Biochemist: The target is a DUF4878 domain-containing protein from Chitinophaga, possibly just one domain of it: MKYLILFCFTLLVTNCDAQTSPVNVVKEYLSAIDSFDYVKAKKLLILNDNNLKSLQNIKKASDSMTPSKRAKYLSNKKVYHFKEEKVSAETAKIIATNNQGDFTVAIVFNLKKVGNKWLINDYTSDI

The starting binder is a nanobody, numbered sequentially rather than by an antibody scheme: QVQLVESGGGLVQAGGSLRLSCAASGIGDNYLSMAWYRQDPGKQRALVARINSLPGIAYDDSVKGRFTISRDNAKNTVHLQMNSLKPEDTAVYYCNADLLDVDREYWGQGTQVTVSS

Where does it sit?

Structural biologist: On a site made of helices, a strand and neighboring loops. The structures, and every verdict on whether binding rises, falls or holds, are computed rather than measured.

Biochemist: What does the first step, Ser53→Val + Leu54→Ile + Pro55→Ile in the binder's CDR2, do?

Structural biologist: Predicted affinity is far higher, and this becomes the baseline. Val53 rests against the target's Ala61, which serine only grazed. Ile54 keeps leucine's contacts with target Ile58, Met65 and Tyr73, adding Phe36 and Ala61. Position 55 trades target Ile58 and Tyr123 for Tyr73, Lys78 and Val105, while binder Asn52 gains a hydrogen bond to Tyr73. Branched hydrophobic side chains probably fill this largely nonpolar surface better, though no single substitution can be credited.

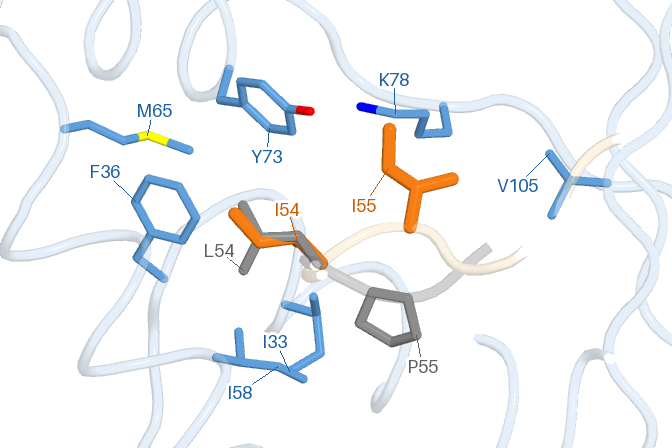
Leu54→Ile and Pro55→Ile, with old side chains gray, new ones orange, and target residues, including Phe36, Ile58 and Tyr73, blue. Dashes in these pictures mark polar contacts in a single prediction; only those that persist from model to model count as bonds in the text.

Biochemist: And Ile54→Tyr?

Structural biologist: It ranks far worse. Tyrosine keeps isoleucine's partners and adds hydrogen bonds to the target backbone at Ile58 and Ser62. But the binder's Leu32, Ile55 and Asp61 lose contacts with target Met65, Tyr73 and Thr104, respectively, suggesting that the ring shifts the binder.

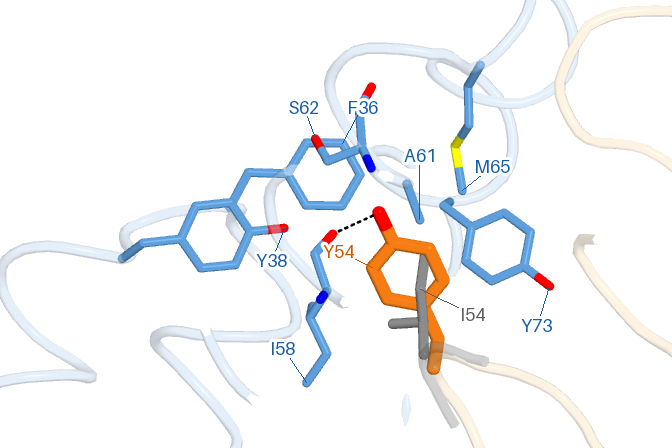
Ile54→Tyr beside target Phe36, Ile58 and Ser62.

Biochemist: What about Asp98→Lys in CDR3?

Structural biologist: The variant is predicted to bind far more weakly. Aspartate forms a salt bridge with the target's Lys69, so lysine would presumably turn attraction into repulsion. The variant cannot be placed reliably, however.

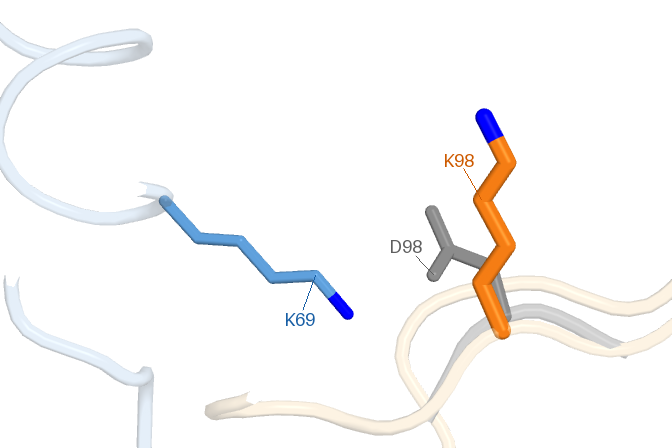
Asp98→Lys overlaid on the baseline pose, near target Lys69.

Biochemist: How does Gly56→Lys fare in CDR2?

Structural biologist: The modelled interface deteriorates. Glycine only brushes target Ser125. Lysine makes a salt bridge to target Asp34, hydrogen-bonds to Tyr80 and touches Ile107, but approaches the positive Lys78. That repulsion, or losses such as binder Asn52's bond to target Tyr73, may outweigh the gains.

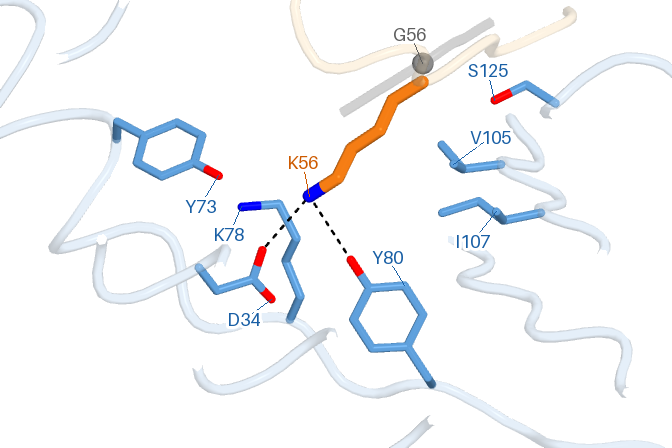
Gly56→Lys among target Asp34, Lys78 and Tyr80.

Biochemist: And Ile55→Leu + Leu100→Ile + Asp101→Asn?

Structural biologist: Predicted affinity is about the same, so the baseline stays. Leu55 loses target Val105, while CDR3's Ile100 adds target Met65 and keeps the backbone bond to Thr66. Binder position 101 remains peripheral. These modest changes may offset one another.

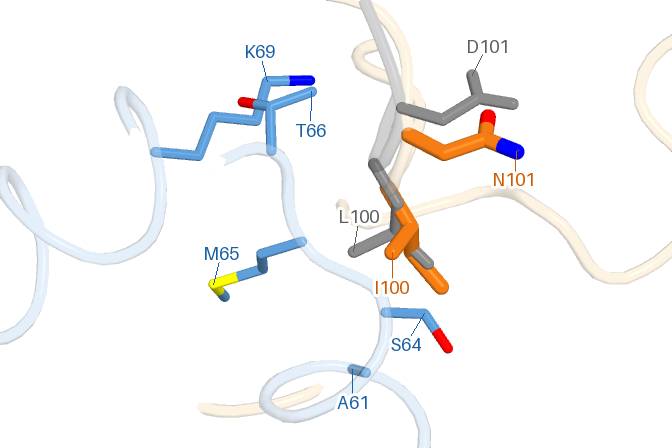
Leu100→Ile and Asp101→Asn near target Ser64, Met65 and Thr66.

Biochemist: What happens with Ile54→Pro?

Structural biologist: It ranks much worse, with no dependable binding geometry. Proline constrains the backbone and probably cannot reproduce isoleucine's fit among the target's Phe36, Ile58 and Tyr73.

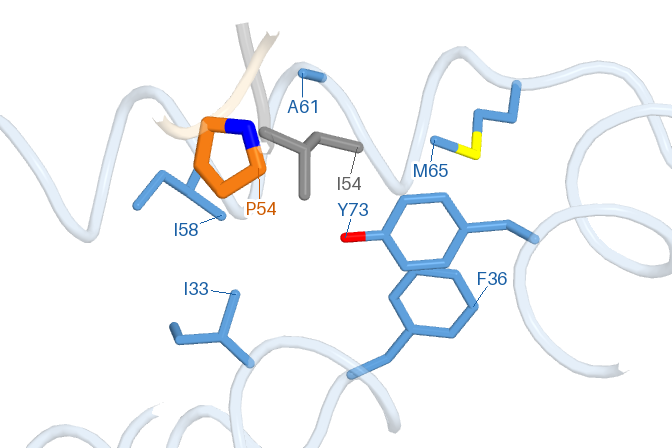
Ile54→Pro with target Phe36, Ile58 and Tyr73.

Biochemist: And Leu32→Tyr + Gly56→Leu + Val102→Ala?

Structural biologist: The modelled interface deteriorates sharply. CDR1's Tyr32 keeps target Met65 and Tyr73, Ala102 keeps its backbone bond to target Lys69, and Leu56 reaches target Ile107. Yet binder Asn52 and Ile55 both lose target Tyr73, and Ile55 loses Lys78 too. Added bulk may displace CDR2, but the substitutions are not separated here.

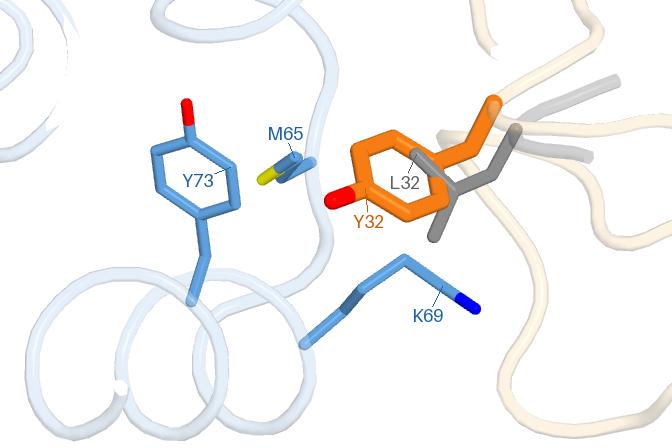
Leu32→Tyr beside target Met65, Lys69 and Tyr73.

Biochemist: What does Leu99→Val do?

Structural biologist: The ranking hardly moves, and leucine stays. Either residue hydrogen-bonds to the target's Lys69 through its backbone, which may explain why this swap matters little.

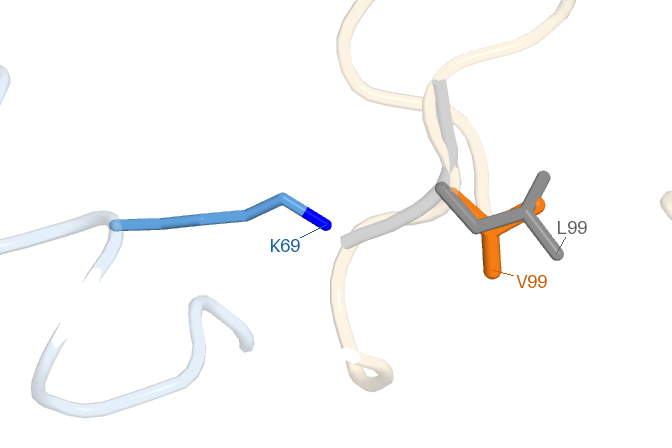
Leu99→Val near target Lys69.

Biochemist: How about Ala58→Tyr + Leu99→Trp + Val102→Asn?

Structural biologist: Predicted affinity is far lower. Binder Tyr58 lies against target Phe103 and Thr104, on a strand alanine scarcely reached, and positions 99 and 102 keep their backbone bonds to target Lys69. However, Ile54 loses target Phe36 and Ile55 loses target Lys78. Together, the larger side chains may unseat that packing.

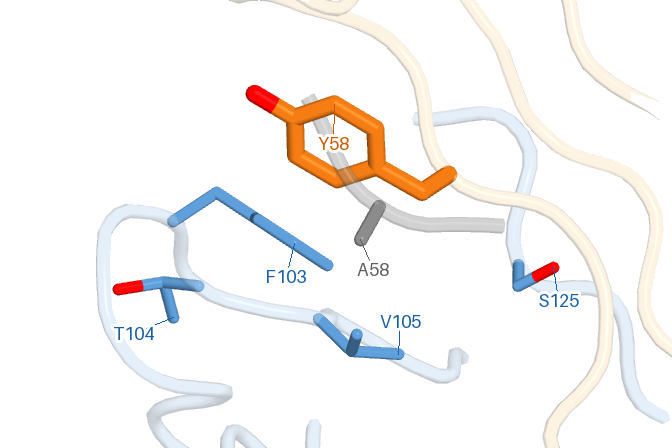
Ala58→Tyr beside target Phe103, Thr104 and Val105.

Biochemist: And Tyr59→Arg, at the end of CDR2?

Structural biologist: It is predicted to bind more tightly and becomes the baseline. Both residues make the same backbone-to-backbone hydrogen bond with the target's Thr104, so the contacts at this step do not explain the gain.

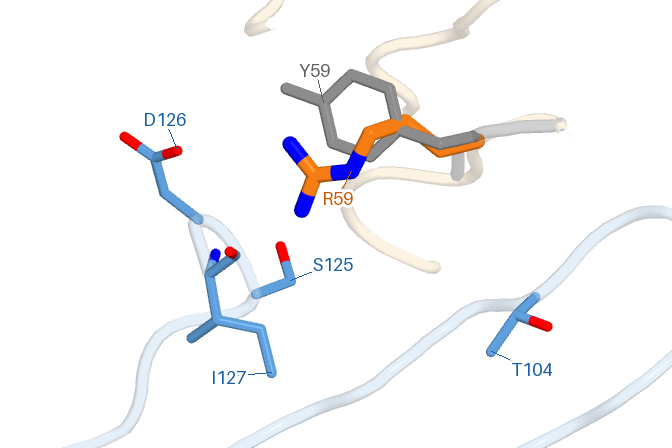
Tyr59→Arg near target Thr104, Asp126 and Ile127.

Biochemist: What about Asn52→Trp?

Structural biologist: That ranks far worse. The hydrogen bond to target Tyr73 disappears, and tryptophan merely skims target Val105. Its neighbors rearrange, with Val53 leaving target Ala61 and Ile54 leaving target Ile58. A small polar side chain seems to fit here where a bulky ring does not.

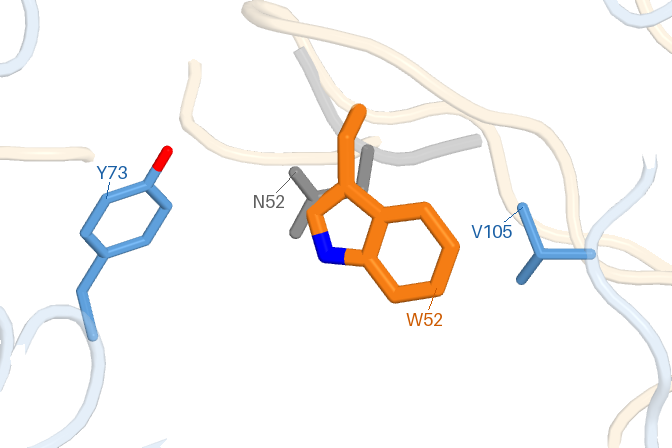
Asn52→Trp with target Tyr73 and Val105.

Biochemist: And Ile54→Met + Ile55→Met + Leu99→Tyr?

Structural biologist: Binding is predicted to be much weaker. Met54 swaps target Ala61 for Met65, Met55 retains only target Lys78, and Tyr99 keeps its backbone bond. Binder Arg59 and Asp61 lose backbone pairing with target Thr104 and Asp102. Flexible methionines may seat the loop less firmly, although the tyrosine could contribute.

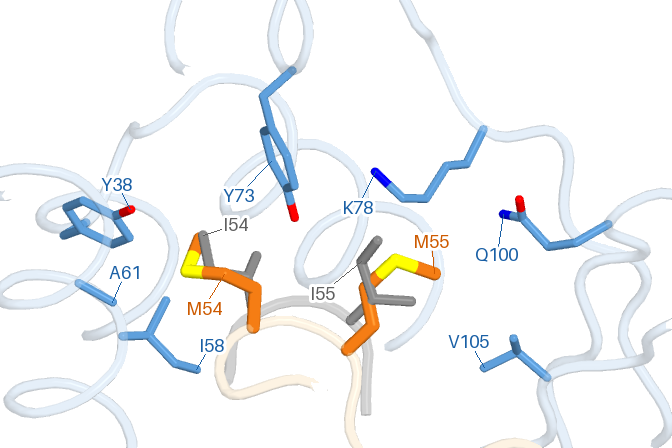
Ile54→Met and Ile55→Met among target Ile58, Tyr73 and Lys78.

Biochemist: What follows from Ile57→Tyr?

Structural biologist: Predicted affinity is lower. Isoleucine lies against the target's Ser125 and Asp126, with a backbone hydrogen bond to Ser125. Tyrosine touches Ser125 and Ile127 but lacks that bond, perhaps because its ring holds the target's tail differently.

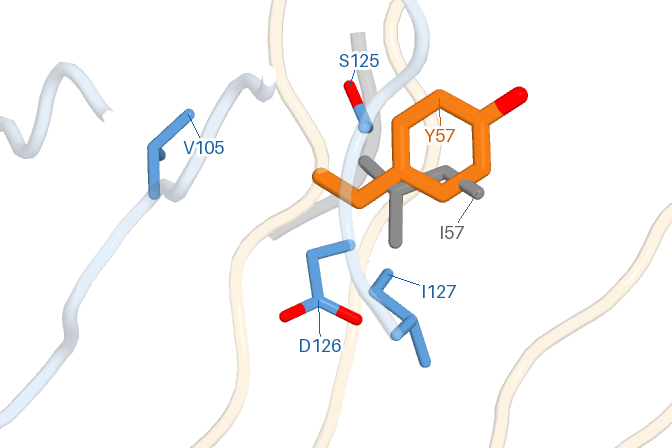
Ile57→Tyr beside target Ser125, Asp126 and Ile127.

Biochemist: And Ala58→Gly?

Structural biologist: The modelled interface improves, making this the baseline. Both residues only graze the target strand around Thr104 and Val105, so contacts offer little explanation. Losing the methyl group might let the neighboring backbone settle more comfortably.

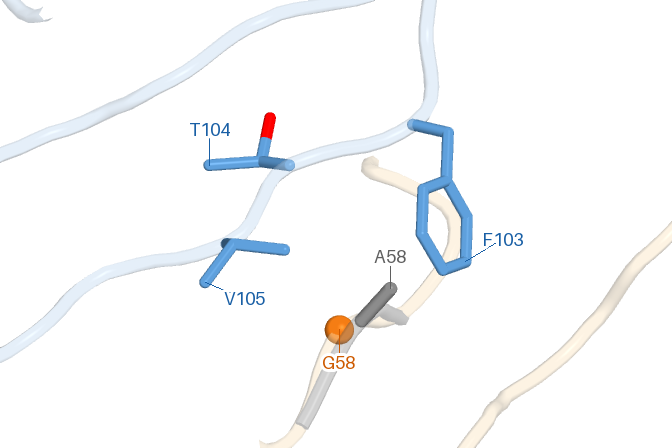
Ala58→Gly alongside target Phe103, Thr104 and Val105.

Biochemist: What about Asp29→Ile + Gly58→Arg + Asp98→Pro?

Structural biologist: It ranks far worse, and its placement is uncertain. Binder Asp29 had no steady partner, but Arg58 could crowd the target strand, and Pro98 removes the charge paired with target Lys69. Their individual effects are unresolved.

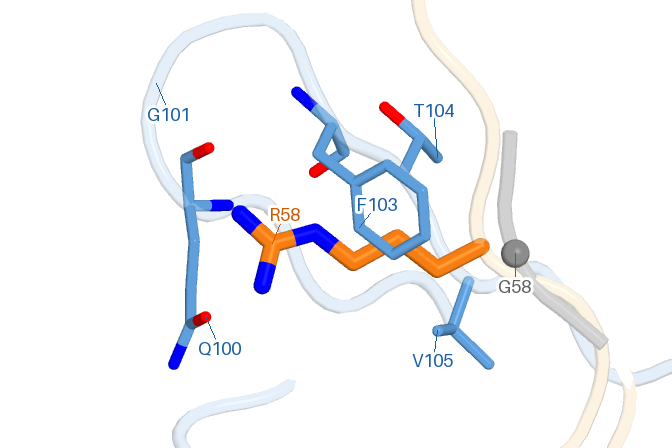
Gly58→Arg overlaid on the baseline pose, near target Phe103, Thr104 and Val105.

Biochemist: And Gly56→Leu by itself?

Structural biologist: The modelled interface deteriorates greatly. Leucine reaches the target's Ile107 and Tyr123, but Ile54 loses target Phe36 and Ile55 loses target Val105. As with lysine, new contacts come at the neighbors' expense, suggesting that the loop needs glycine's small size or backbone freedom.

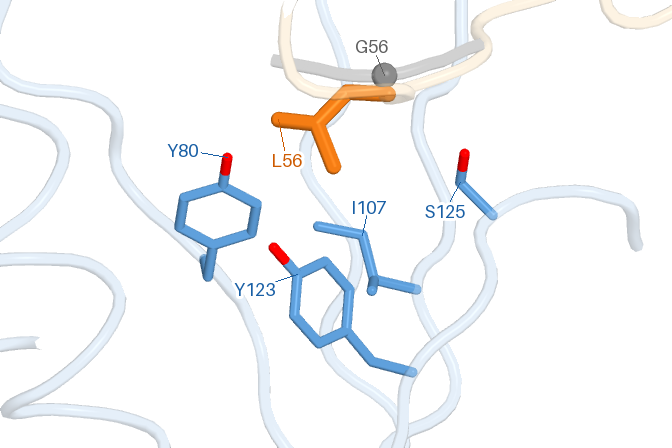
Gly56→Leu near target Ile107, Tyr123 and Ser125.

Biochemist: How does Arg59→Lys compare?

Structural biologist: Predicted affinity is essentially unchanged, and arginine stays. In this baseline, arginine bonds to the backbones of target Thr104 and Ile127. Lysine, also long and positive, does the same.

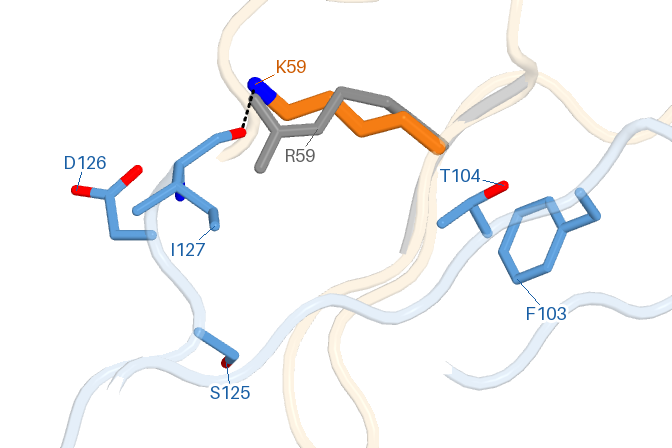
Arg59→Lys with target Thr104, Asp126 and Ile127.

Biochemist: And Leu100→Ala?

Structural biologist: It ranks about level and is not carried forward. Alanine exchanges target Ala61 for Met65, keeping Ser64 and the backbone bond to Thr66. Elsewhere, binder Asp29 gains a salt bridge to target Lys60, while Ile54 loses target Phe36. The backbone at position 100 probably matters more than its side chain.

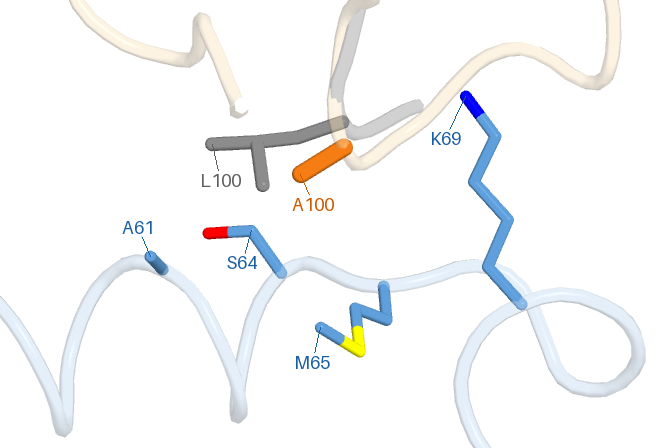
Leu100→Ala beside target Ala61, Ser64 and Met65.

Biochemist: Which design is best overall?

Structural biologist: The one carrying Ser53→Val + Leu54→Ile + Pro55→Ile + Ala58→Gly + Tyr59→Arg. It ranks far better than the start, and its interface is confidently predicted: QVQLVESGGGLVQAGGSLRLSCAASGIGDNYLSMAWYRQDPGKQRALVARINVIIGIGRDDSVKGRFTISRDNAKNTVHLQMNSLKPEDTAVYYCNADLLDVDREYWGQGTQVTVSS

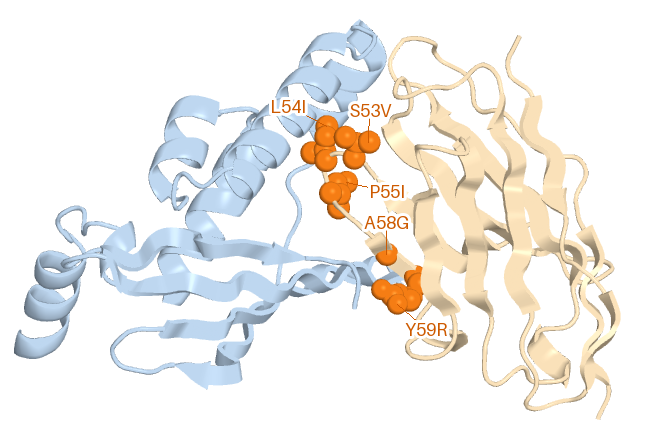
The final complex, with the target pale blue, the binder pale orange, and side chains that differ from the start as orange spheres.

Biochemist: So what does this target want from a binder?

Structural biologist: The predictions favor compact, branched hydrophobic residues at binder positions 53 to 55, against the target's Phe36, Ile58, Ala61, Tyr73 and Val105. Around them, they favor Asn52 for its hydrogen bond, glycine at 56 and 58, isoleucine at 57, and arginine or lysine at 59. Framework Leu47 and Asp61 meet the target's Asp102 to Thr104 stretch.

In CDR3, they favor an acidic residue at 98 facing target Lys69. Positions 99 and 100 bond through their backbones and tolerate smaller aliphatic side chains. They disfavor charge reversal at 98, proline or tyrosine at 54, and extra bulk at 52, 56 or 57, even when it creates new contacts.